# Side-chain swaps in a minibinder against a GNAT family N-acetyltransferase

A strand phenylalanine, covered by three residues of the binder's first helix, marked the site on the target, a GNAT family N-acetyltransferase from Enterobacterales. The 74-residue minibinder also paired its strand with a target strand and made further contacts through a long loop and a second helix.

Target sequence: SLPVFVCSEGNKICGFCVFKEDKESIEIIAINALISRKGIGLTLIDEVKRYAVAHGKMEIKLTTTNENLGAIVFYKKMGFNLYSVDVDAVTKARMIKPSIPLFSEEGVLIKDELHFSFAFNNKPNHIK

Starting binder: MLKNIKIEFVRIKSKEELKELVIASLRNGAKPAFGVSPVYADVPILGPDEEIDEELDEQLDEVAEELYKEQNKN

A model of the two together, with the target as the first chain:
């Protein structure tokens, strides 16, 4: 089964967060959020953080792509840090799945995967 | 500001159930904001009663499959 936090207002779905769980970490796979309502994304991330603490996880990880500037800003505001860039990972994926768009709506070439993590404060001196 | 908002933890048991969740979110205007796949990012917003044609249905099926498949890599 697939773990999901679902955000609703009455009978209307205002967002959700799909994730998977490993022994030491959680990986966020996708977040959908109602853009007309502030705080949906933050609320979902906070629930994932609480879940991670409750289940003894050391970190939360995610991947986005180079053209998704809104996601990059959002995750940095949520305390995530970029730790790795797979240059041309999307370019290589497009060779297998040609339907992957070449350009974003803003005209940015979609080419790289960016890996972010949020580490819980169990080893703060290691990070600095 | 977040009055009347409810968060529930659920375990989705099938790709079809996930597809229904994705469709329901799109009908309310909750679109992929922070996803990991460019294919997922191209999914359109749906109106509350908008019919889903065959092409969009196949796209949404693919999205649900990709999201569900990622979890199975445990």
């Amino acid at each position: 089964s697939l773990p999901v936090f679902v955000c609703s207002e009455g009978n209307k779905i205002c967002g959700f967060c799909v994730f998977k769980e490993d022994k030491e970490s959680i990986e966020i796979i996708a977040i959908n959020a109602l853009i007309s309502r502030k705080g949906i994304g933050l609320t979902l991330i906070d629930e994932v953080k609480r879940y991670a603490v409750a289940h003894g996880k050391m970190e939360i990880k995610l991947t986005t792509t180079n053209e998704n500037l809104g996601a990059i800003v959002f995750y940095k505001k949520m305390g995530f840090n970029l730790y790795s860039v797979d240059v041309d990972a999307v370019t290589k994926a497009r060779m297998i799945k040609p339907s992957i768009p070449l350009f974003s709506e803003e005209g940015v070439l979609i080419k790289d995967e960016l890996h972010f993590s949020f580490a819980f404060n169990n080893k703060p001196n290691h990070i600095k | 500001m977040l009055k009347n908002i409810k968060i529930e933890f659920v375990r989705i048991k099938s790709k079809e159930e996930l597809k229904e969740l994705v469709i329901a979110s799109l009908r309310n205007g909750a679109k992929p904001a922070f996803g990991v796949s460019p294919v997922y990012a191209d999914v359109p917003i749906l109106g509350p009663d908008e019919e889903i044609d065959e092409e969009l249905d196949e796209q949404l099926d693919e999205v649900a499959e990709e999201l569900y498949k990622e979890q199975n890599k445990n």

All structures and outcomes described here were computed, not measured.

## Round 1. L21Y/L67W

Binder Leu21 lay against target Val6, Ile13 and Phe16, and binder Leu67 against target Ala30. With L21Y/L67W included, the binder was predicted to underperform the starting design.

Trp67 added target Phe16, Val18 and Ile29, while Tyr21 lost Phe16. The aromatic rings may have fitted poorly despite their greater surface, but neither was tested alone.

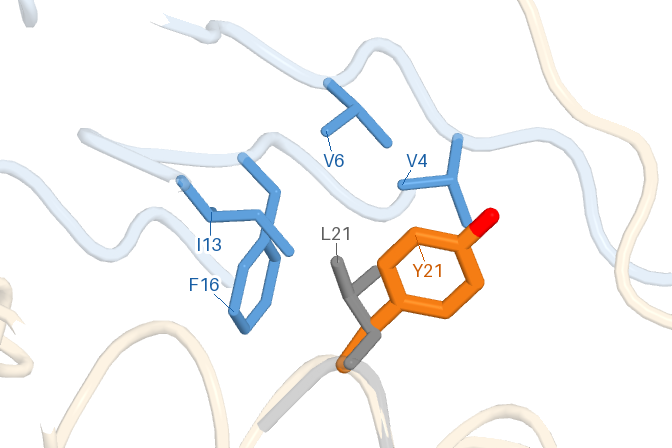
L21Y near target Val6, Ile13 and Phe16, with the old side chain gray, the new one orange and target residues blue. Dashes in these pictures mark polar contacts in a single prediction; the description keeps to bonds found in a majority of the models.

## Round 2. K6W/R11Q

Binder Lys6 paired its backbone with target Ser8, and binder Arg11 touched target Ser1. K6W/R11Q had essentially no predicted effect on binding and was not kept.

Trp6 retained the backbone bond and leaned on Ser8, while Gln11 hydrogen-bonded to Ser1 and reached target Pro3. Strand pairing relies on main-chain atoms, which may explain the tolerance.

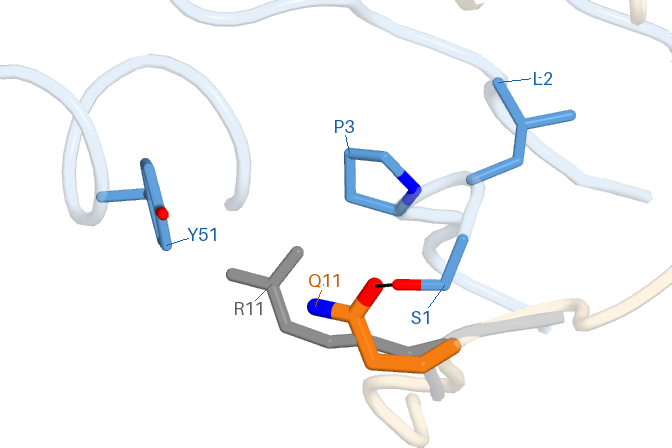
R11Q near target Ser1, Pro3 and Tyr51.

## Round 3. I12T

Binder Ile12 paired its backbone with target Leu2 and rested its side chain on target Val4. The binder bearing I12T underperformed the starting design in the predictions.

Thr12 added a hydrogen bond to the Leu2 backbone but left Val4, and binder Val10, Arg11 and Leu18 also lost packing. The smaller, polar side chain apparently loosened this nonpolar corner.

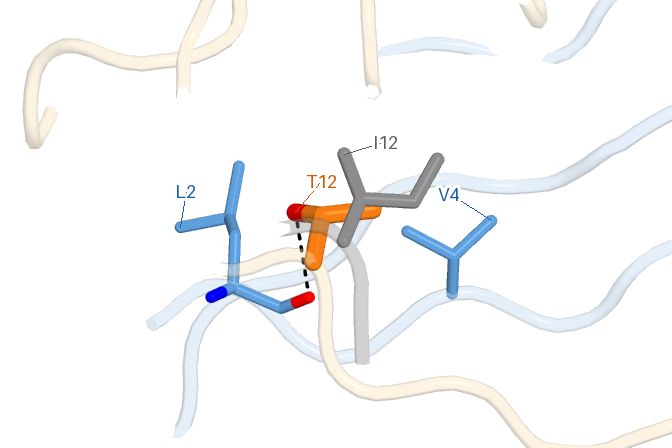
I12T near target Leu2 and Val4.

## Round 4. I12L/Q71A

Binder Ile12 sat on target Val4, while Gln71, in the binder's second helix, touched target Leu2 and hydrogen-bonded to the target's Ser1 backbone. The I12L/Q71A variant was predicted to bind tighter than the starting design and became the best design so far.

Leu12 preserved the isoleucine's contacts, Ala71 kept only Leu2, and binder Lys73 gained a backbone hydrogen bond to target Lys20. The Ser1 bond seemed dispensable, although neither swap could be credited separately.

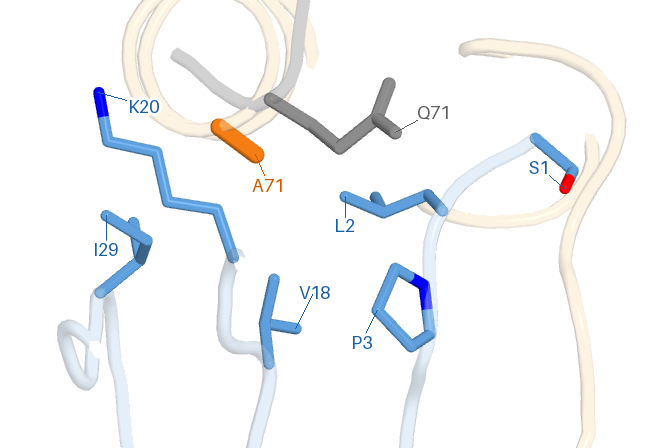
Q71A near target Ser1, Leu2 and Lys20.

## Round 5. A30Y/P32T

In the binder's loop, Ala30 nestled against target Cys14, Ala33 and Leu34, and Pro32 against target Asn32. Carrying A30Y/P32T, the binder was impaired in predicted binding relative to the best design so far.

Tyr30 added target Ile13, but binder Ser25 lost it, Thr32 only grazed the target, and packing thinned near the binder's N-terminus. Crowding by tyrosine or loss of proline's rigidity could have been responsible.

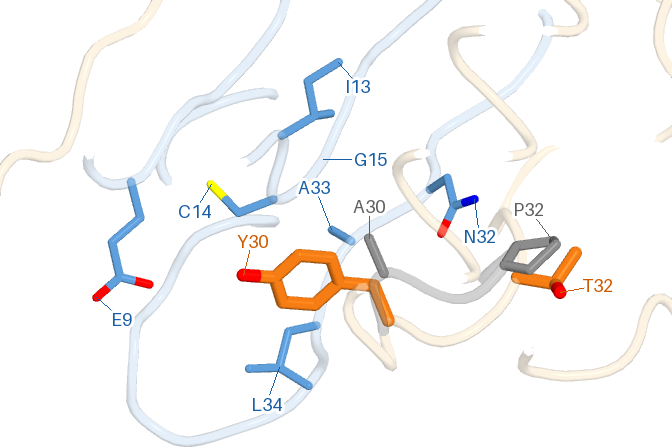
A30Y/P32T near target Ile13, Cys14, Asn32 and Leu34.

## Round 6. S25A

Ser25, in the binder's first helix, touched target Ile13 and Phe16 and hydrogen-bonded to target Asn32. With S25A included, the binder was expected to track the best design so far closely, and the swap was set aside.

Ala25 kept both nonpolar contacts. The lost hydrogen bond was probably worth little, as is common when water can substitute.

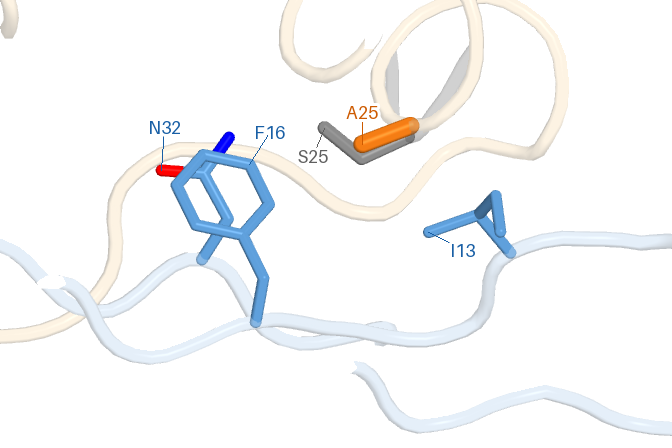
S25A near target Ile13, Phe16 and Asn32.

## Round 7. S25A/L67I

The same swap at binder Ser25 was combined with one at Leu67, a second-helix residue touching only target Ala30. S25A/L67I was computed to be favorable against the best design so far, and both swaps were carried forward.

Ala25 packed as before, Ile67 added target Val18, and binder Phe34 lost its backbone bond to target Ile31. Since S25A alone had been neutral, the gain probably came from isoleucine's fit on the nonpolar strands, possibly in concert with Ala25.

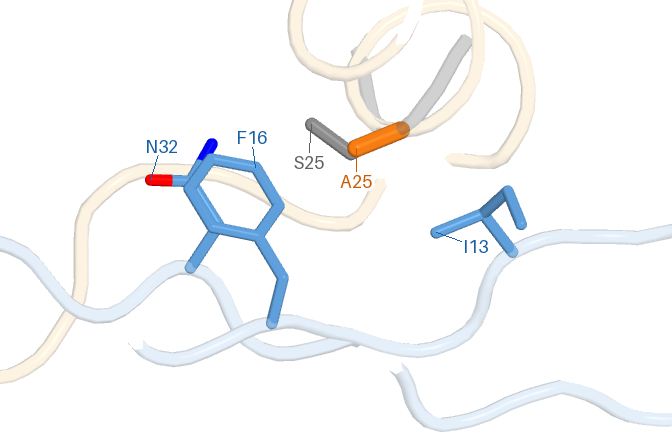
S25A beside target Ile13, Phe16 and Asn32.

## Round 8. V22W

Val22, in the binder's first helix, touched target Phe16. The binder bearing V22W underperformed the best design so far in the modelling.

Trp22 kept Phe16 and reached target Ala30 and Asn32, while binder Pro38 lost target Val90. The bulky ring may have displaced the neighboring loop.

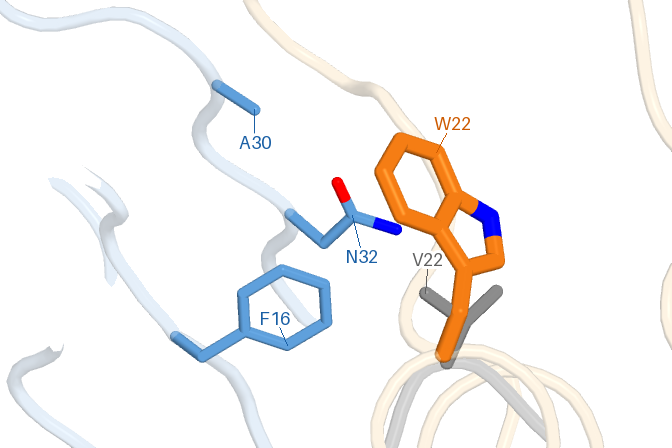
V22W near target Phe16, Ala30 and Asn32.

## Round 9. L21E

Binder Leu21 covered the nonpolar patch of target Val6, Ile13 and Phe16. The L21E variant was predicted to bind far more weakly than the best design so far.

Glu21 hardly engaged the patch. Binder Ala25 lost Ile13 and binder Ala33 lost its backbone bond to target Ile31. Burying a carboxylate without a partner is costly, which likely explained the large drop.

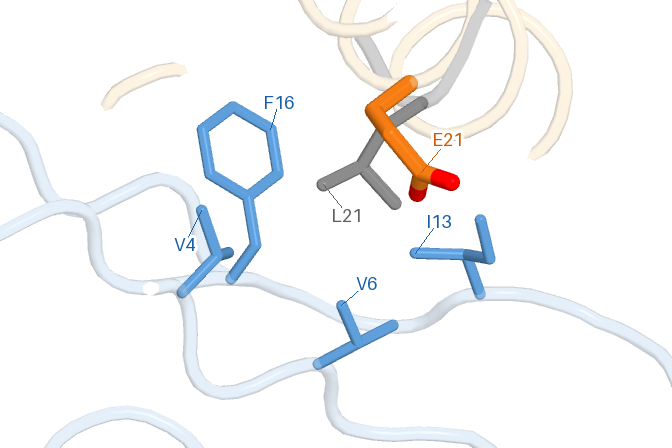
L21E near target Val6, Ile13 and Phe16.

## Round 10. L21N/E62R

Binder Leu21 occupied that same patch, and Glu62, in the binder's second helix, formed a salt bridge with target Lys97. Carrying L21N/E62R, the binder had poorer computed binding than the best design so far.

Asn21 only skimmed the patch, and Arg62 found no stable partner. Lost nonpolar packing and the charge reversal were both plausible causes.

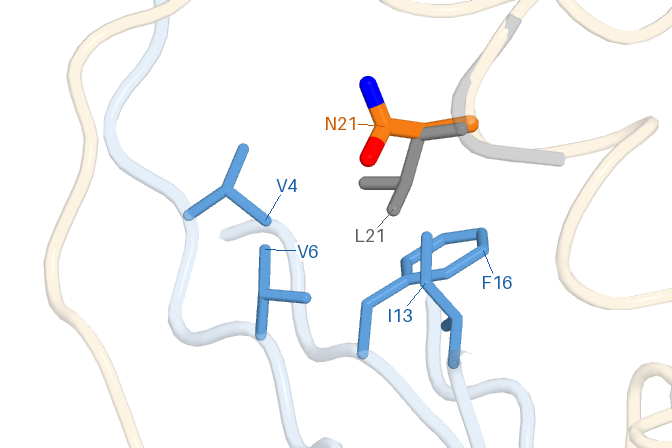
L21N near target Val6, Ile13 and Phe16.

## Round 11. K31G/I67M

Binder Lys31 paired its backbone with target Ala33, and binder Ile67 touched target Val18 and Ala30. With K31G/I67M included, predicted binding stayed close to that of the best design so far, which was retained.

Gly31 kept the backbone bond, which needs no side chain. Met67 held Ala30 but not Val18, suggesting that the Val18 contact was not essential, unless the swaps offset each other.

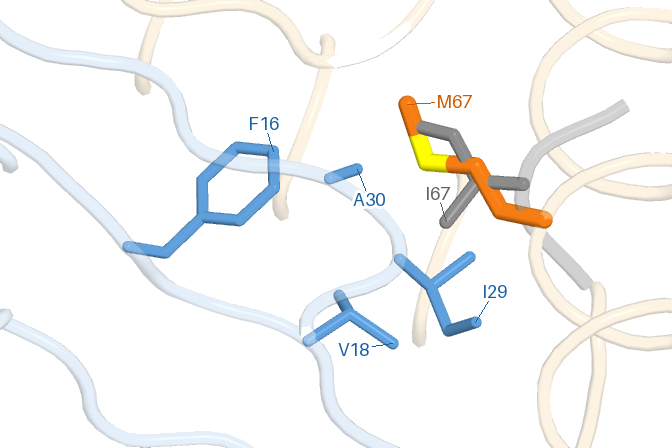
I67M near target Val18, Ile29 and Ala30.

## Round 12. F34K

Phe34, in the binder's loop, lay against target Ile31, Gly41, Phe74 and Tyr75, with a backbone hydrogen bond to Tyr75. F34K had no appreciable effect on predicted binding and was not adopted.

Lys34 instead touched and backbone-bonded to target Asn68. Binder Ser37 bonded to the target's Ile29 backbone, and binder Tyr40 reached target Val90 and Ile100, so a rearranged loop may have compensated.

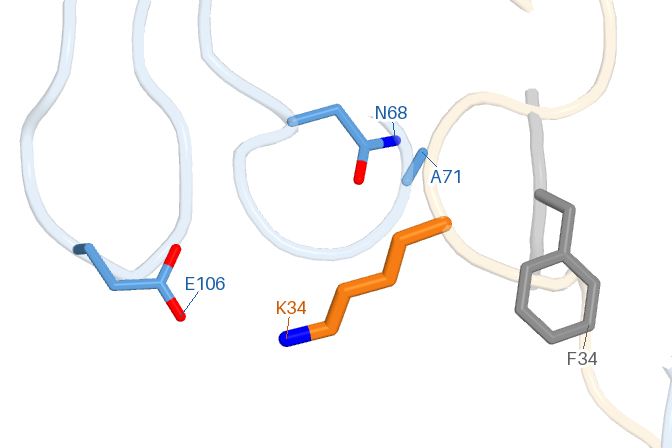
F34K near target Asn68, Ala71 and Glu106, with the old binder laid onto the new pose.

## Round 13. A30K

Binder Ala30 touched target Cys14, Ala33 and Leu34 and made a backbone hydrogen bond to target Asn32. The binder bearing A30K was predicted to underperform the best design so far.

Lys30 lost Ala33 and the hydrogen bond, and binder Ala25, Pro32 and Phe34 shed contacts. Together with round 5, this suggested a space suited to a small side chain.

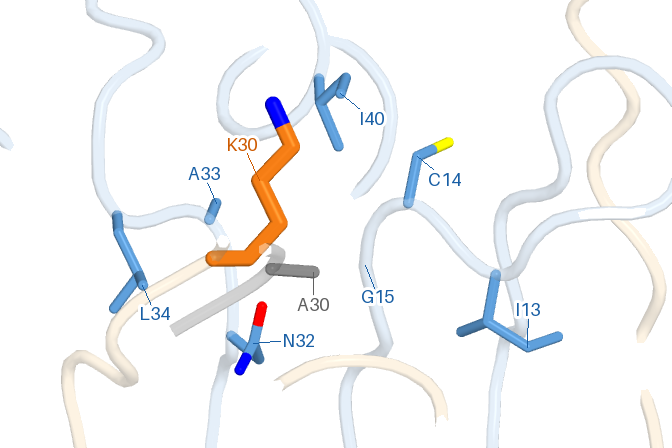
A30K near target Cys14, Asn32, Ala33 and Leu34.

## Round 14. R11Y/N28W

Binder Arg11 touched target Ser1 and hydrogen-bonded to target Tyr51. Binder Asn28, in the first helix, lay against target Lys12 and Ile13 and bonded to the latter's backbone. Carrying R11Y/N28W, the binder was impaired in modelled binding relative to the best design so far.

Tyr11 added target Pro3, Trp28 kept only Lys12, and both hydrogen bonds disappeared. Position 11 had tolerated glutamine, so losing Asn28 seemed the likelier cause, though it was not isolated.

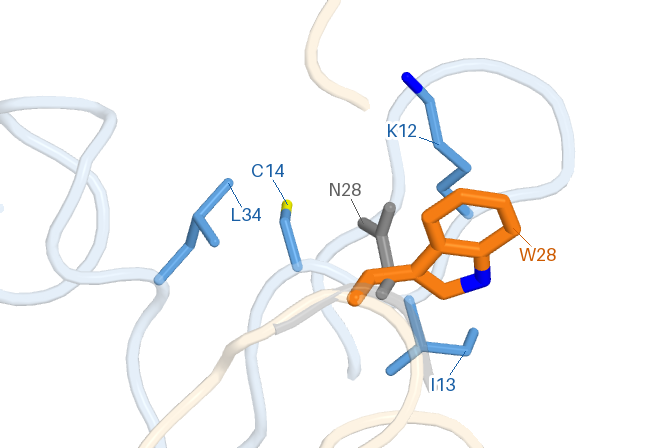
N28W near target Lys12, Ile13 and Cys14.

## Round 15. V36L

Val36, in the binder's loop, only brushed target Thr63 and Thr64. With V36L included, the binder was expected to roughly match the best design so far, and valine stayed.

Leu36 paired its backbone with target Ile29. The contacts did not explain why this brought no gain.

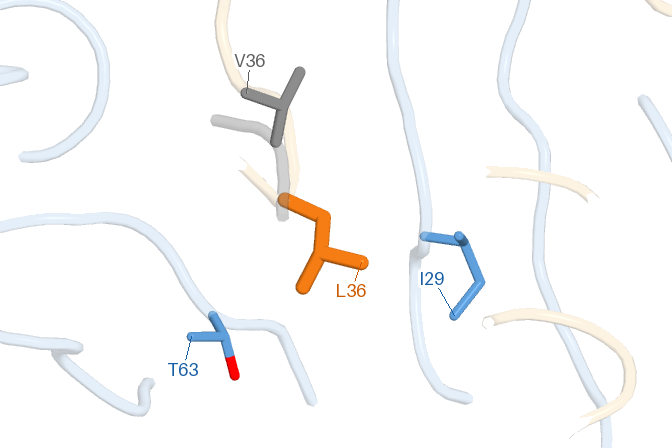
V36L near target Ile29 and Thr63.

## Round 16. F9R/A71L

Phe9, on the binder's strand, sat among target Pro3, Phe5, Phe19 and Tyr51, and binder Ala71 touched target Leu2. F9R/A71L was predicted to be strongly unfavorable against the best design so far.

Arg9 lost Pro3 and Phe19, while Leu71 added target Val18, Lys20 and Ile29. Placing a charge in the aromatic cluster was a likely cause, but crowding by Leu71 could not be excluded.

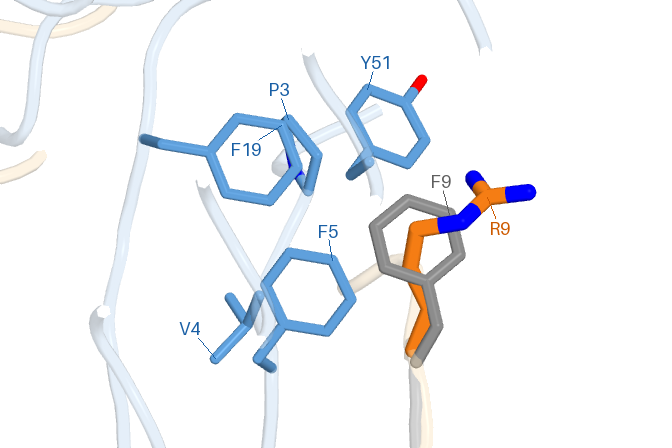
F9R near target Pro3, Phe5, Phe19 and Tyr51.

## Round 17. V39G

Val39, in the binder's loop, rested against target Lys97. V39G was computed to be favorable relative to the best design so far and was kept.

Gly39 hydrogen-bonded to Lys97 through its backbone, perhaps because glycine allowed a conformation that valine resisted. Farther away, binder Arg11 gained a salt bridge with target Glu21 and several packing contacts shifted, so the cause may not have been purely local.

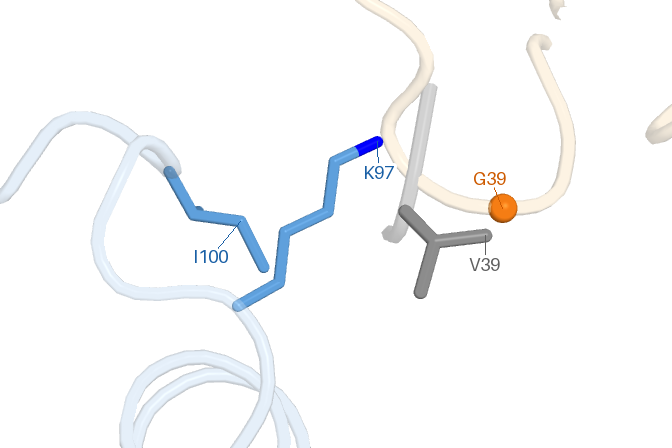
V39G near target Lys97 and Ile100.

## The best design and what the target wants

The best design overall carried I12L/S25A/V39G/L67I/Q71A. Its interface was modelled with confidence, and its predicted binding was far better than the starting design's.

Final binder: MLKNIKIEFVRLKSKEELKELVIAALRNGAKPAFGVSPGYADVPILGPDEEIDEELDEQLDEVAEEIYKEANKN

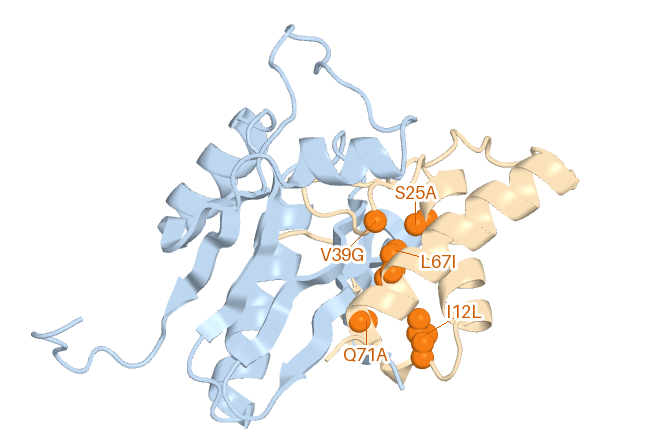
The final complex, with the target pale blue, the binder pale orange and side chains that differ from the start as orange spheres.

The predictions favored a paired binder strand with nonpolar anchors: leucine at position 12 on target Val4 and, probably, phenylalanine at 9 in the aromatic cluster. In the first helix they favored Leu21 over target Val6, Ile13 and Phe16, compact residues at 22 and 25, and probably Asn28 for its hydrogen bond. The binder's loop did best with alanine at 30 and glycine at 39, and its second helix with Ile67 and Ala71, both introduced in paired swaps, alongside the retained Glu62 facing target Lys97.

Binder positions 6, 11, 31, 34 and 36 tolerated at least one substitution. The predictions disfavored polar or charged residues at the nonpolar anchors and large side chains at 22 and 30, even when these reached more of the target.